The target is an ATP synthase alpha subunit C-terminal domain-containing protein.

Target sequence: MKKIAGPVKLELAQYREMAAFAQFASDLDASTKQLLNRGARLVEILKQGQYSPLTVSEQVVSIYAGVRGYLDKIAVNDVVRFETEVLNEIRSSHGDLLDAIANEKELSKENDDKLKSILDNIVEKFTSN

Starting minibinder: SLERLFRLREAIPEEAEDFDENDPEDQLLAFAIGPQFAKQAGYYPPEEQARRAVEIFRIIKNA

A model of the two together, with the target as the first chain:
């Protein structure tokens, strides 16, 4: 705790650790590069504030998008806007999916496929312009 | 909010029975949950955040 709660520039230290790891791993394969790139995008989301409470199912959707590759084609400067658009779309048009996740406390195969389809569509709209 | 981030990351290894510390995807997922909860600081007590962190980890990992 003390070493990590120490100075300063926390977000910068986390980024430096990930970047340093990537520099030391000269034989870094594609899957590891993807995970590091996803981490960098997740760090960017932390840097840009979000001032509203999320339900558990909304958090599932947001985190799922970040770890399952839906941010991979999104520019780092756009990831917060993309996350907002995902949540707005799901709240307005897919409230039943949010309810299902909250009540079931899992992503069934059906709901997982539905979430993938929704996210694919939003990524396509977001990246085709 | 640094202390909350590390507490949430620690809760997943302690509470999620299927967490594999040698799986880079499990490590990424645990790492992703912390920053989300830092943005939610002040809306939920720390114990609720820890419960949510473990629940979210399990929901996404088992999907």
């Amino acid at each position: 705790m003390k070493k990590i709660a120490g100075p300063v520039k926390l977000e910068l230290a986390q980024y430096r650790e990930m970047a340093a790891f990537a520099q030391f791993a000269s034989d870094l394969d594609a899957s590891t590069k993807q995970l590091l790139n996803r981490g960098a995008r997740l760090v960017e989301i932390l840097k840009q504030g979000q001032y509203s409470p999320l339900t558990v199912s909304e958090q599932v959707v947001s985190i799922y998008a970040g770890v399952r590759g839906y941010l991979d084609k999104i520019a780092v400067n756009d990831v917060v806007r993309f996350e907002t658009e995902v949540l707005n779309e799901i709240r307005s048009s897919h409230g039943d999916l949010l309810d299902a996740i909250a009540n079931e406390k899992e992503l069934s195969k059906e709901n997982d496929d539905k979430l993938k389809s929704i996210l694919d569509n939003i990524v396509e709209k977001f990246t085709s312009n | 909010s640094l202390e909350r981030l590390f507490r949430l990351r620690e809760a997943i290894p302690e509470e999620a029975e299927d967490f594999d510390e040698n799986d880079p995807e499990d490590q990424l997922l645990a790492f992703a949950i912390g920053p989300q909860f830092a943005k939610q600081a002040g809306y939920y007590p720390p114990e609720e955040q820890a419960r949510r962190a473990v629940e979210i980890f399990r929901i996404i990992k088992n999907a």

All structures and binding effects here come from computation rather than measurement.

The first trial makes L2M and Q36N in the starting binder, our initial template. L2 has no stable contact with the target, while Q36, on helix 2, lies against the target's Q59 and I63 and hydrogen-bonds to its S62. With both mutations, the binder's predicted hold is essentially unchanged, and the template stays. The pose shifts and the shorter N36 bonds to target Q59 instead, perhaps a fair exchange.

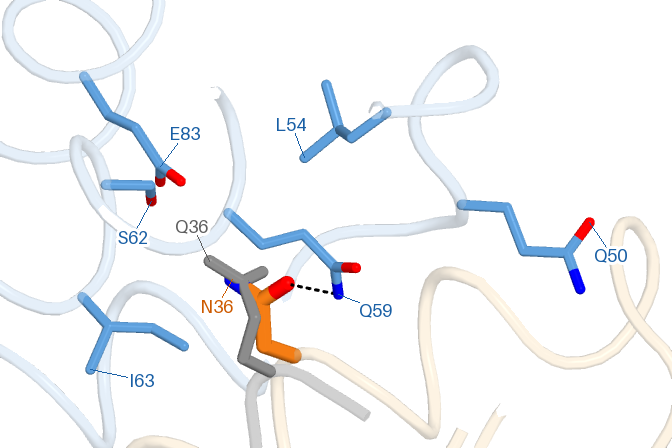
Q36N, with the old side chain in gray, the new one in orange, and target residues including Q59, S62 and I63 in blue. Throughout, dashed lines are the polar contacts of just the one model drawn; the text goes by what most predictions agree on, which may be fewer bonds.

Next come F31D and Q40I, both on helix 2. F31 rests on target V43, and Q40 hydrogen-bonds to the target backbone at S52 and L54. The variant is predicted to bind about equally well. I40 loses those bonds but still touches target P53, and a new hydrogen bond from D31 to target Y15 may compensate.

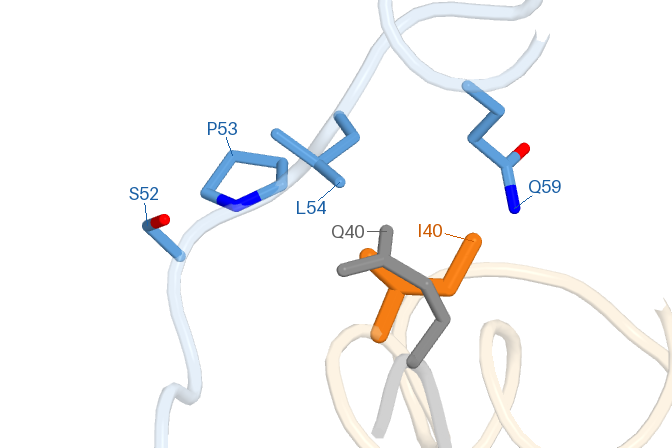
Q40I beside target S52, P53 and L54.

I33V and P35G trim two helix 2 residues that touch the target's I63 and L46, respectively. The pair is a predicted gain for binding and becomes the template. V33 keeps its contact, G35 only grazes L46, and the binder's F31 now reaches target L46 and E11. Removing a proline may relieve strain in the helix, though neither mutation is tested alone.

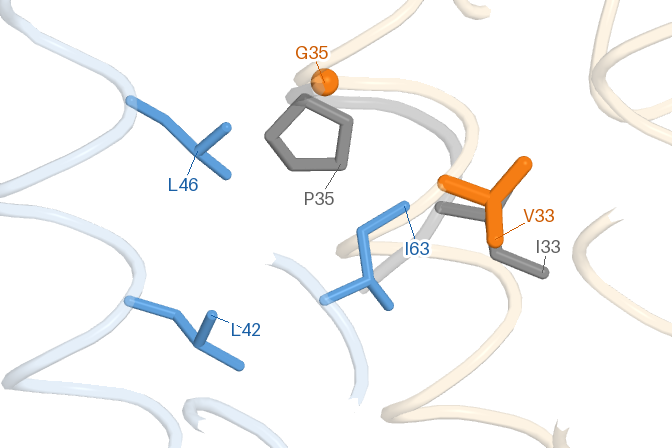
I33V and P35G with target L42, L46 and I63.

The fourth trial combines K39H on helix 2 with Y44R in the following loop. K39 hydrogen-bonds to the target backbone at I45, and Y44 does so at L54. Relative to the template, the result is a poorer predicted binder and is dropped. R44 keeps its bond, while H39 bonds to the backbone of target L46 instead. Histidine may lack the reach and charge this site prefers, but R44 could also contribute.

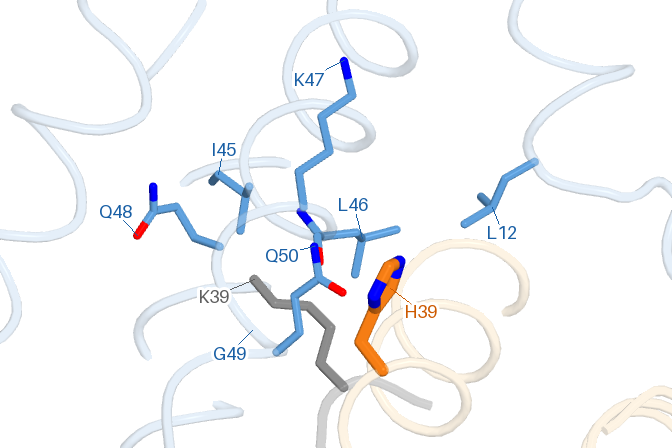
K39H near target I45, L46 and Q50.

A11L changes a helix 1 residue with no lasting target contact, and E25K reverses a helix 2 charge beside target L35. With these, the modelled hold stays about the same. L11 reaches target I4 and K25 still meets L35, suggesting that this contact depends little on charge.

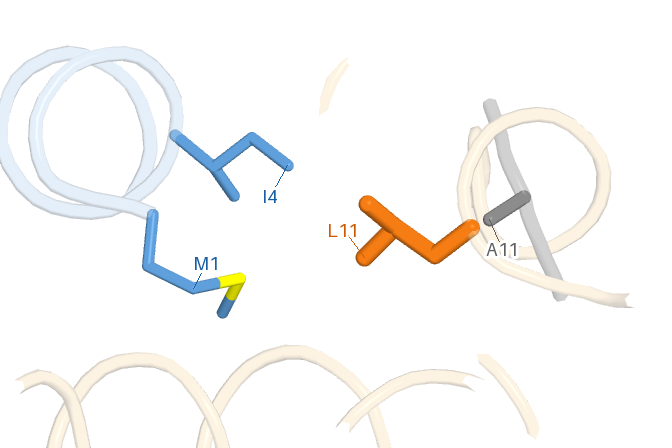
A11L with target M1 and I4.

E14R and E55H replace two glutamates: E14 on helix 1 touches target M1, and E55 on helix 3 forms a salt bridge with target K105. This variant is expected to bind about as well as the template. R14 loses contact while H55 lies against K105, so the salt bridge seems dispensable.

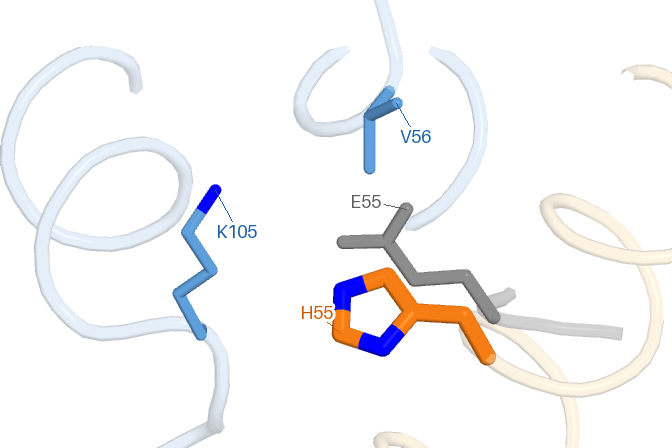
E55H beside target V56 and K105.

F6V shrinks a helix 1 ring that touches target E11, and E21K alters a loop residue with no regular target partner. The pair is computed to be binding-neutral. The pose shifts and neither new residue engages the target, which suggests that F6 adds little.

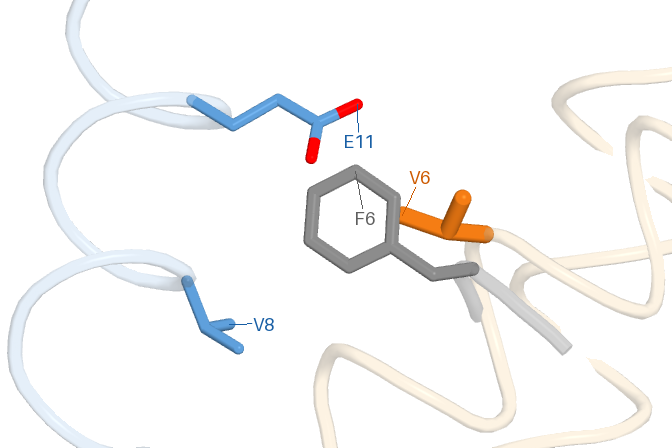
F6V near target V8 and E11.

Q27Y and F37V both fall on helix 2, where Q27 brushes target L10 and F37 has no persistent contact in this template. Together they make a better predicted binder, which becomes the new template. Y27 makes no stable contact and V37 only skims target Q59, so their own contacts do not explain the gain. The effect may be indirect, since the binder's K39 adds a hydrogen bond to the backbone of target Q48.

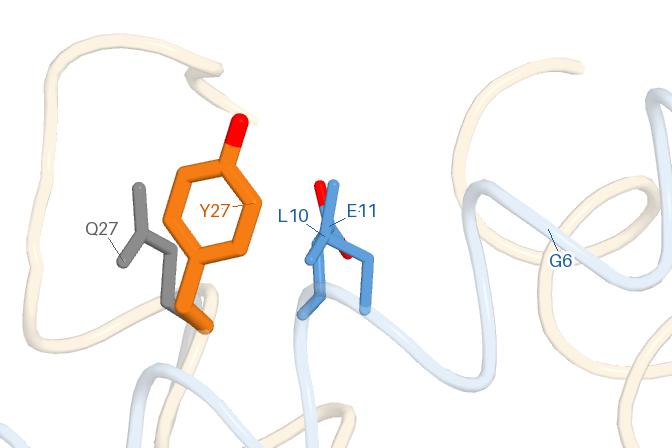
Q27Y with target G6, L10 and E11.

Also on helix 2, E25H changes the residue against target L35, and F31M replaces the ring against target V43 and L46. With this pair, the predicted grip is much the same. H25 retains its contact and M31 settles on target L12 and L42, apparently trading one hydrophobic patch for another.

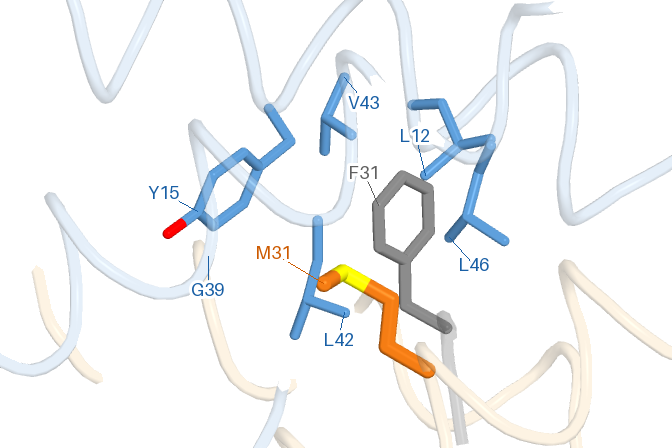
F31M among target L12, L42, V43 and L46.

I56W enlarges a helix 3 residue seated on target Q59 and V60, while A63E adds a charged side chain at the binder's end, against target L107. The variant is predicted to bind far worse. No reliable pose emerges, so there are no new contacts to read. Tryptophan may be too bulky, glutamate may suit its hydrophobic neighbor poorly, or both.

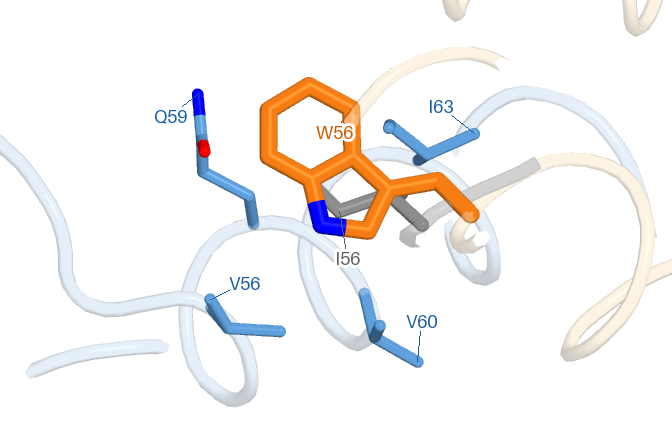
I56W with target V56, Q59, V60 and I63.

F31A removes the ring on target V43 and L46. Its companion, R52G, removes a helix 3 side chain that touches target V56 and hydrogen-bonds to the target's Q59 and L54 backbone. The pair is a large predicted loss for binding, again without a trustworthy pose. Since position 31 has tolerated aspartate and methionine, suspicion falls more on R52G, which could also loosen its helix.

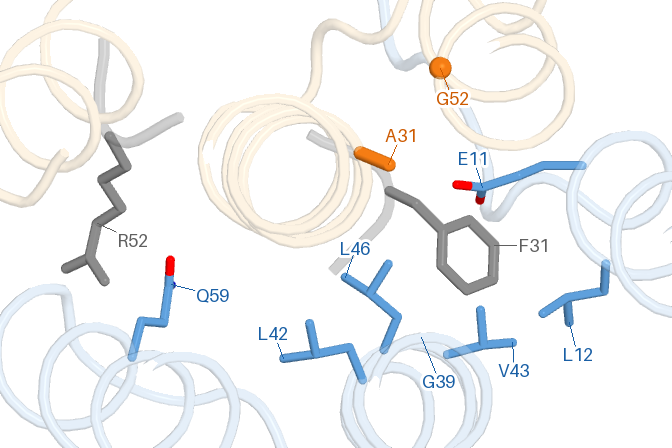
F31A and R52G with target V43, L46 and Q59.

A32L and Q36L put two leucines on helix 2. A32 sits on target L42, and Q36 hydrogen-bonds to target Q59 and S62. Compared with the template, this is a poorer binder in the prediction. L36 makes only hydrophobic contacts, L32 also meets target G39, and in the shifted pose the binder's L28 leaves target R38, L42 and V67. Crowding at 32 and lost hydrogen bonds at 36 are both plausible causes.

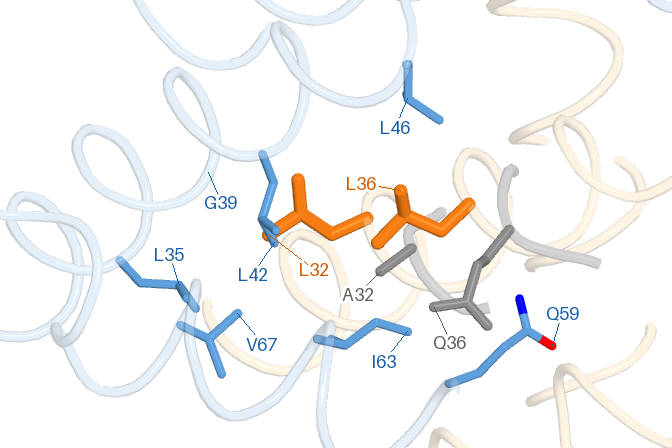
A32L and Q36L among target G39, L42, L46, Q59 and I63.

Y44H alters the loop residue that touches target P53 and bonds to the L54 backbone. I59V shortens a helix 3 residue lying among target V60, K105, E106 and L107. With both, the computed hold hardly changes. V59 keeps all those neighbors while H44 only brushes L54, so the tyrosine's bond appears optional.

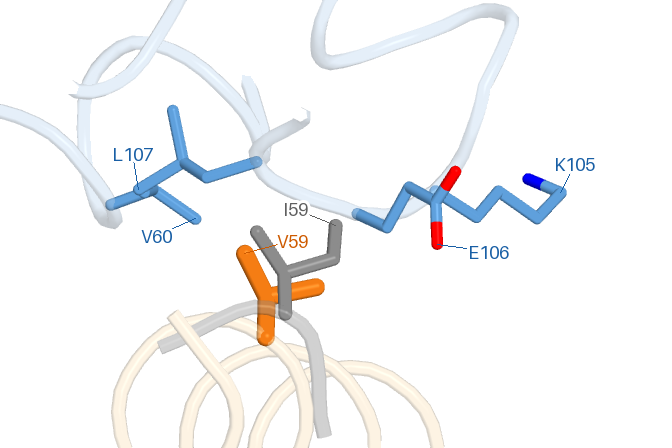
I59V with target V60, K105, E106 and L107.

F6N changes a residue now without a stable target contact, and I60Y enlarges a helix 3 residue nestled against target V60, I63 and Y64. The variant is expected to bind far worse. Y60 touches more of the target and hydrogen-bonds to its backbone at V60 and Y64, yet the pose shifts and binder K39 loses its bond to target Q48. The ring may gain those contacts by displacing the binder.

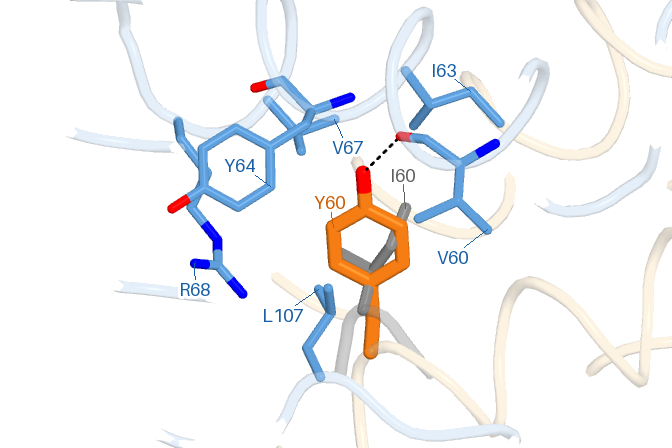
I60Y among target V60, I63, Y64 and R68.

F6Y and Y27E change two binder residues that make no lasting contact with the target. They are binding-neutral in the prediction. Y6 touches target E11 and bonds to the L12 backbone, and E27 meets target K9, but these additions seem to count for little.

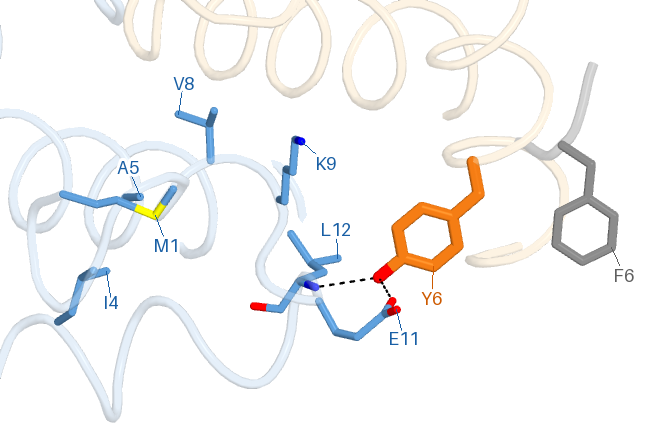
F6Y near target K9, E11 and L12.

L28Y and K39Y introduce tyrosines on helix 2, where L28 touches target R38, L42 and V67, and K39 bonds to the target backbone at I45 and Q48. Relative to the template, they make a poorer predicted binder. The pose shifts, Y28 leaves L42, and Y39 lies along target L46, K47 and Q50 without either bond. As with K39H, losing lysine may be costly, though the second mutation clouds the case.

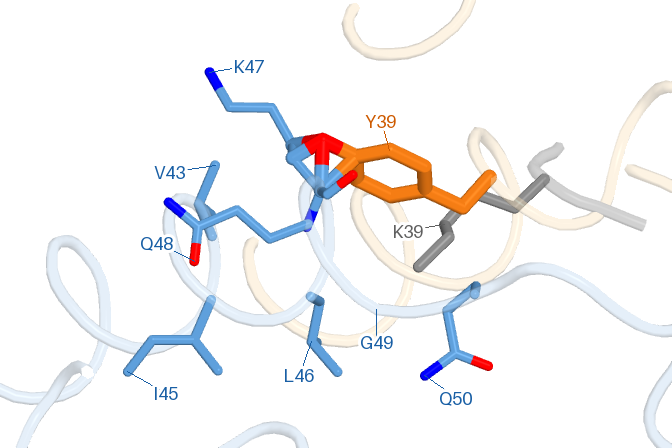
K39Y beside target I45, L46, K47, Q48 and Q50.

E3K changes a helix 1 residue with no regular target contact, and K61M a helix 3 residue that grazes target R68. With them, the predicted hold loosens. K3 stays out of contact and M61 still grazes R68, so the contacts offer no explanation.

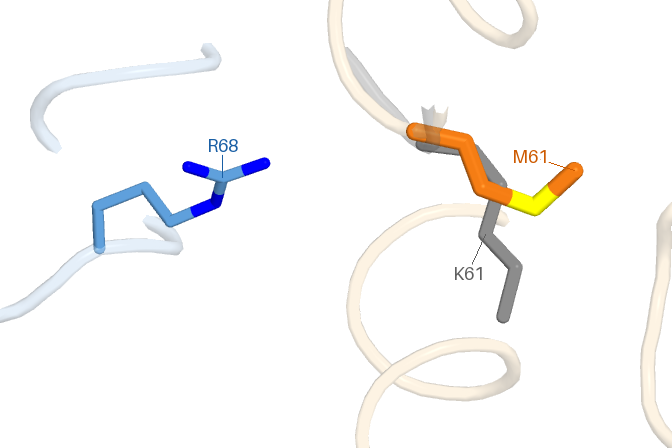
K61M beside target R68.

On helix 2, G35Y adds a ring where glycine skims target L46. Q40G removes a side chain that touches target Q50, P53 and L54 and bonds to that loop's backbone. The variant is predicted to bind far worse. Y35 rests on L46, G40 loses contact, and binder Q36 loses its bond to target S62. Q40I gave up the backbone bonds without a clear penalty, so likelier causes are lost packing, a more flexible helix or crowding by Y35.

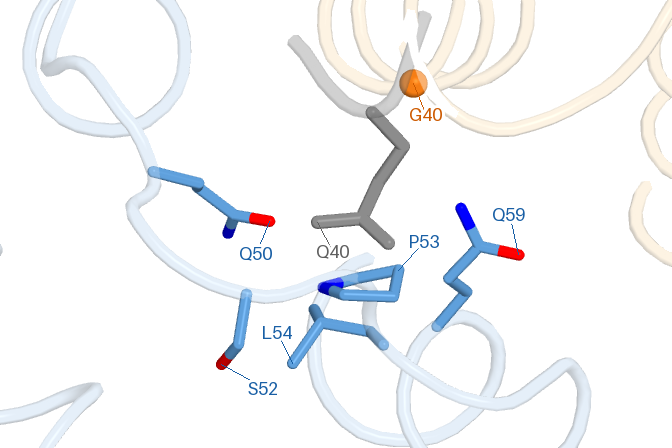
Q40G with target Q50, S52, P53 and L54.

F6W enlarges a ring with no stable target contact, and Q36Y replaces the glutamine bonded to target Q59 and S62. The pair is predicted to be binding-neutral, so the template stays. W6 remains unengaged, while Y36 lies against target L46, S62 and I63 and hydrogen-bonds to its E83. Like asparagine, tyrosine may be tolerated because it still offers a polar group.

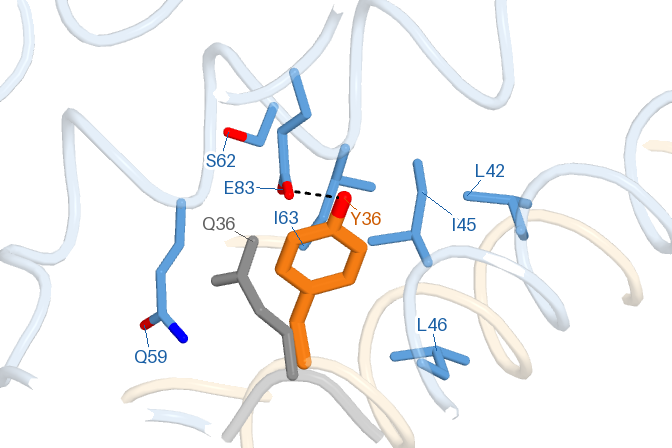
Q36Y among target L46, Q59, S62, I63 and E83.

The best design overall carries Q27Y, I33V, P35G and F37V, and is predicted to bind far better than the start.

Final sequence: SLERLFRLREAIPEEAEDFDENDPEDYLLAFAVGGQVAKQAGYYPPEEQARRAVEIFRIIKNA

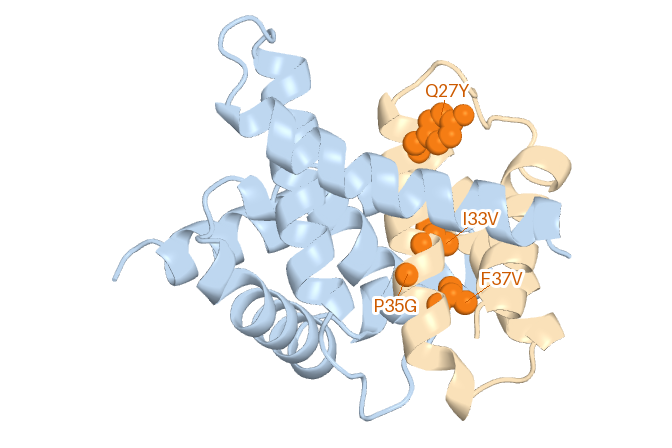
The final complex, with the target in pale blue, the binder in pale orange, and side chains that differ from the start as orange spheres.

For this target, the predictions favor a binder that lays modestly sized hydrophobic side chains from helices 2 and 3 against the target's L42, V60, I63 and V67. The binder's L28, A32, V33, I56, I59 and I60 fill that role. Pairs that enlarge 28, 32, 56 or 60 all fare worse, whereas valine suffices at 33 and 59. The favored helix 2 also has glycine in place of proline at 35, tyrosine at 27 and valine at 37, though their separate contributions are unknown.

Beside that hydrophobic face, the predictions favor long polar side chains that reach the target backbone from I45 to L54. That argues for keeping the binder's K39 and R52, a substantial side chain at 40, and a hydrogen-bonding one at 36. Binder positions 25, 31 and 55 look more forgiving, and extra contacts from helix 1 bring no clear gain. The changes to avoid appear to be glycine at 40 or 52 and large aromatic rings at 56 or 60, bearing in mind that each was tried alongside another mutation.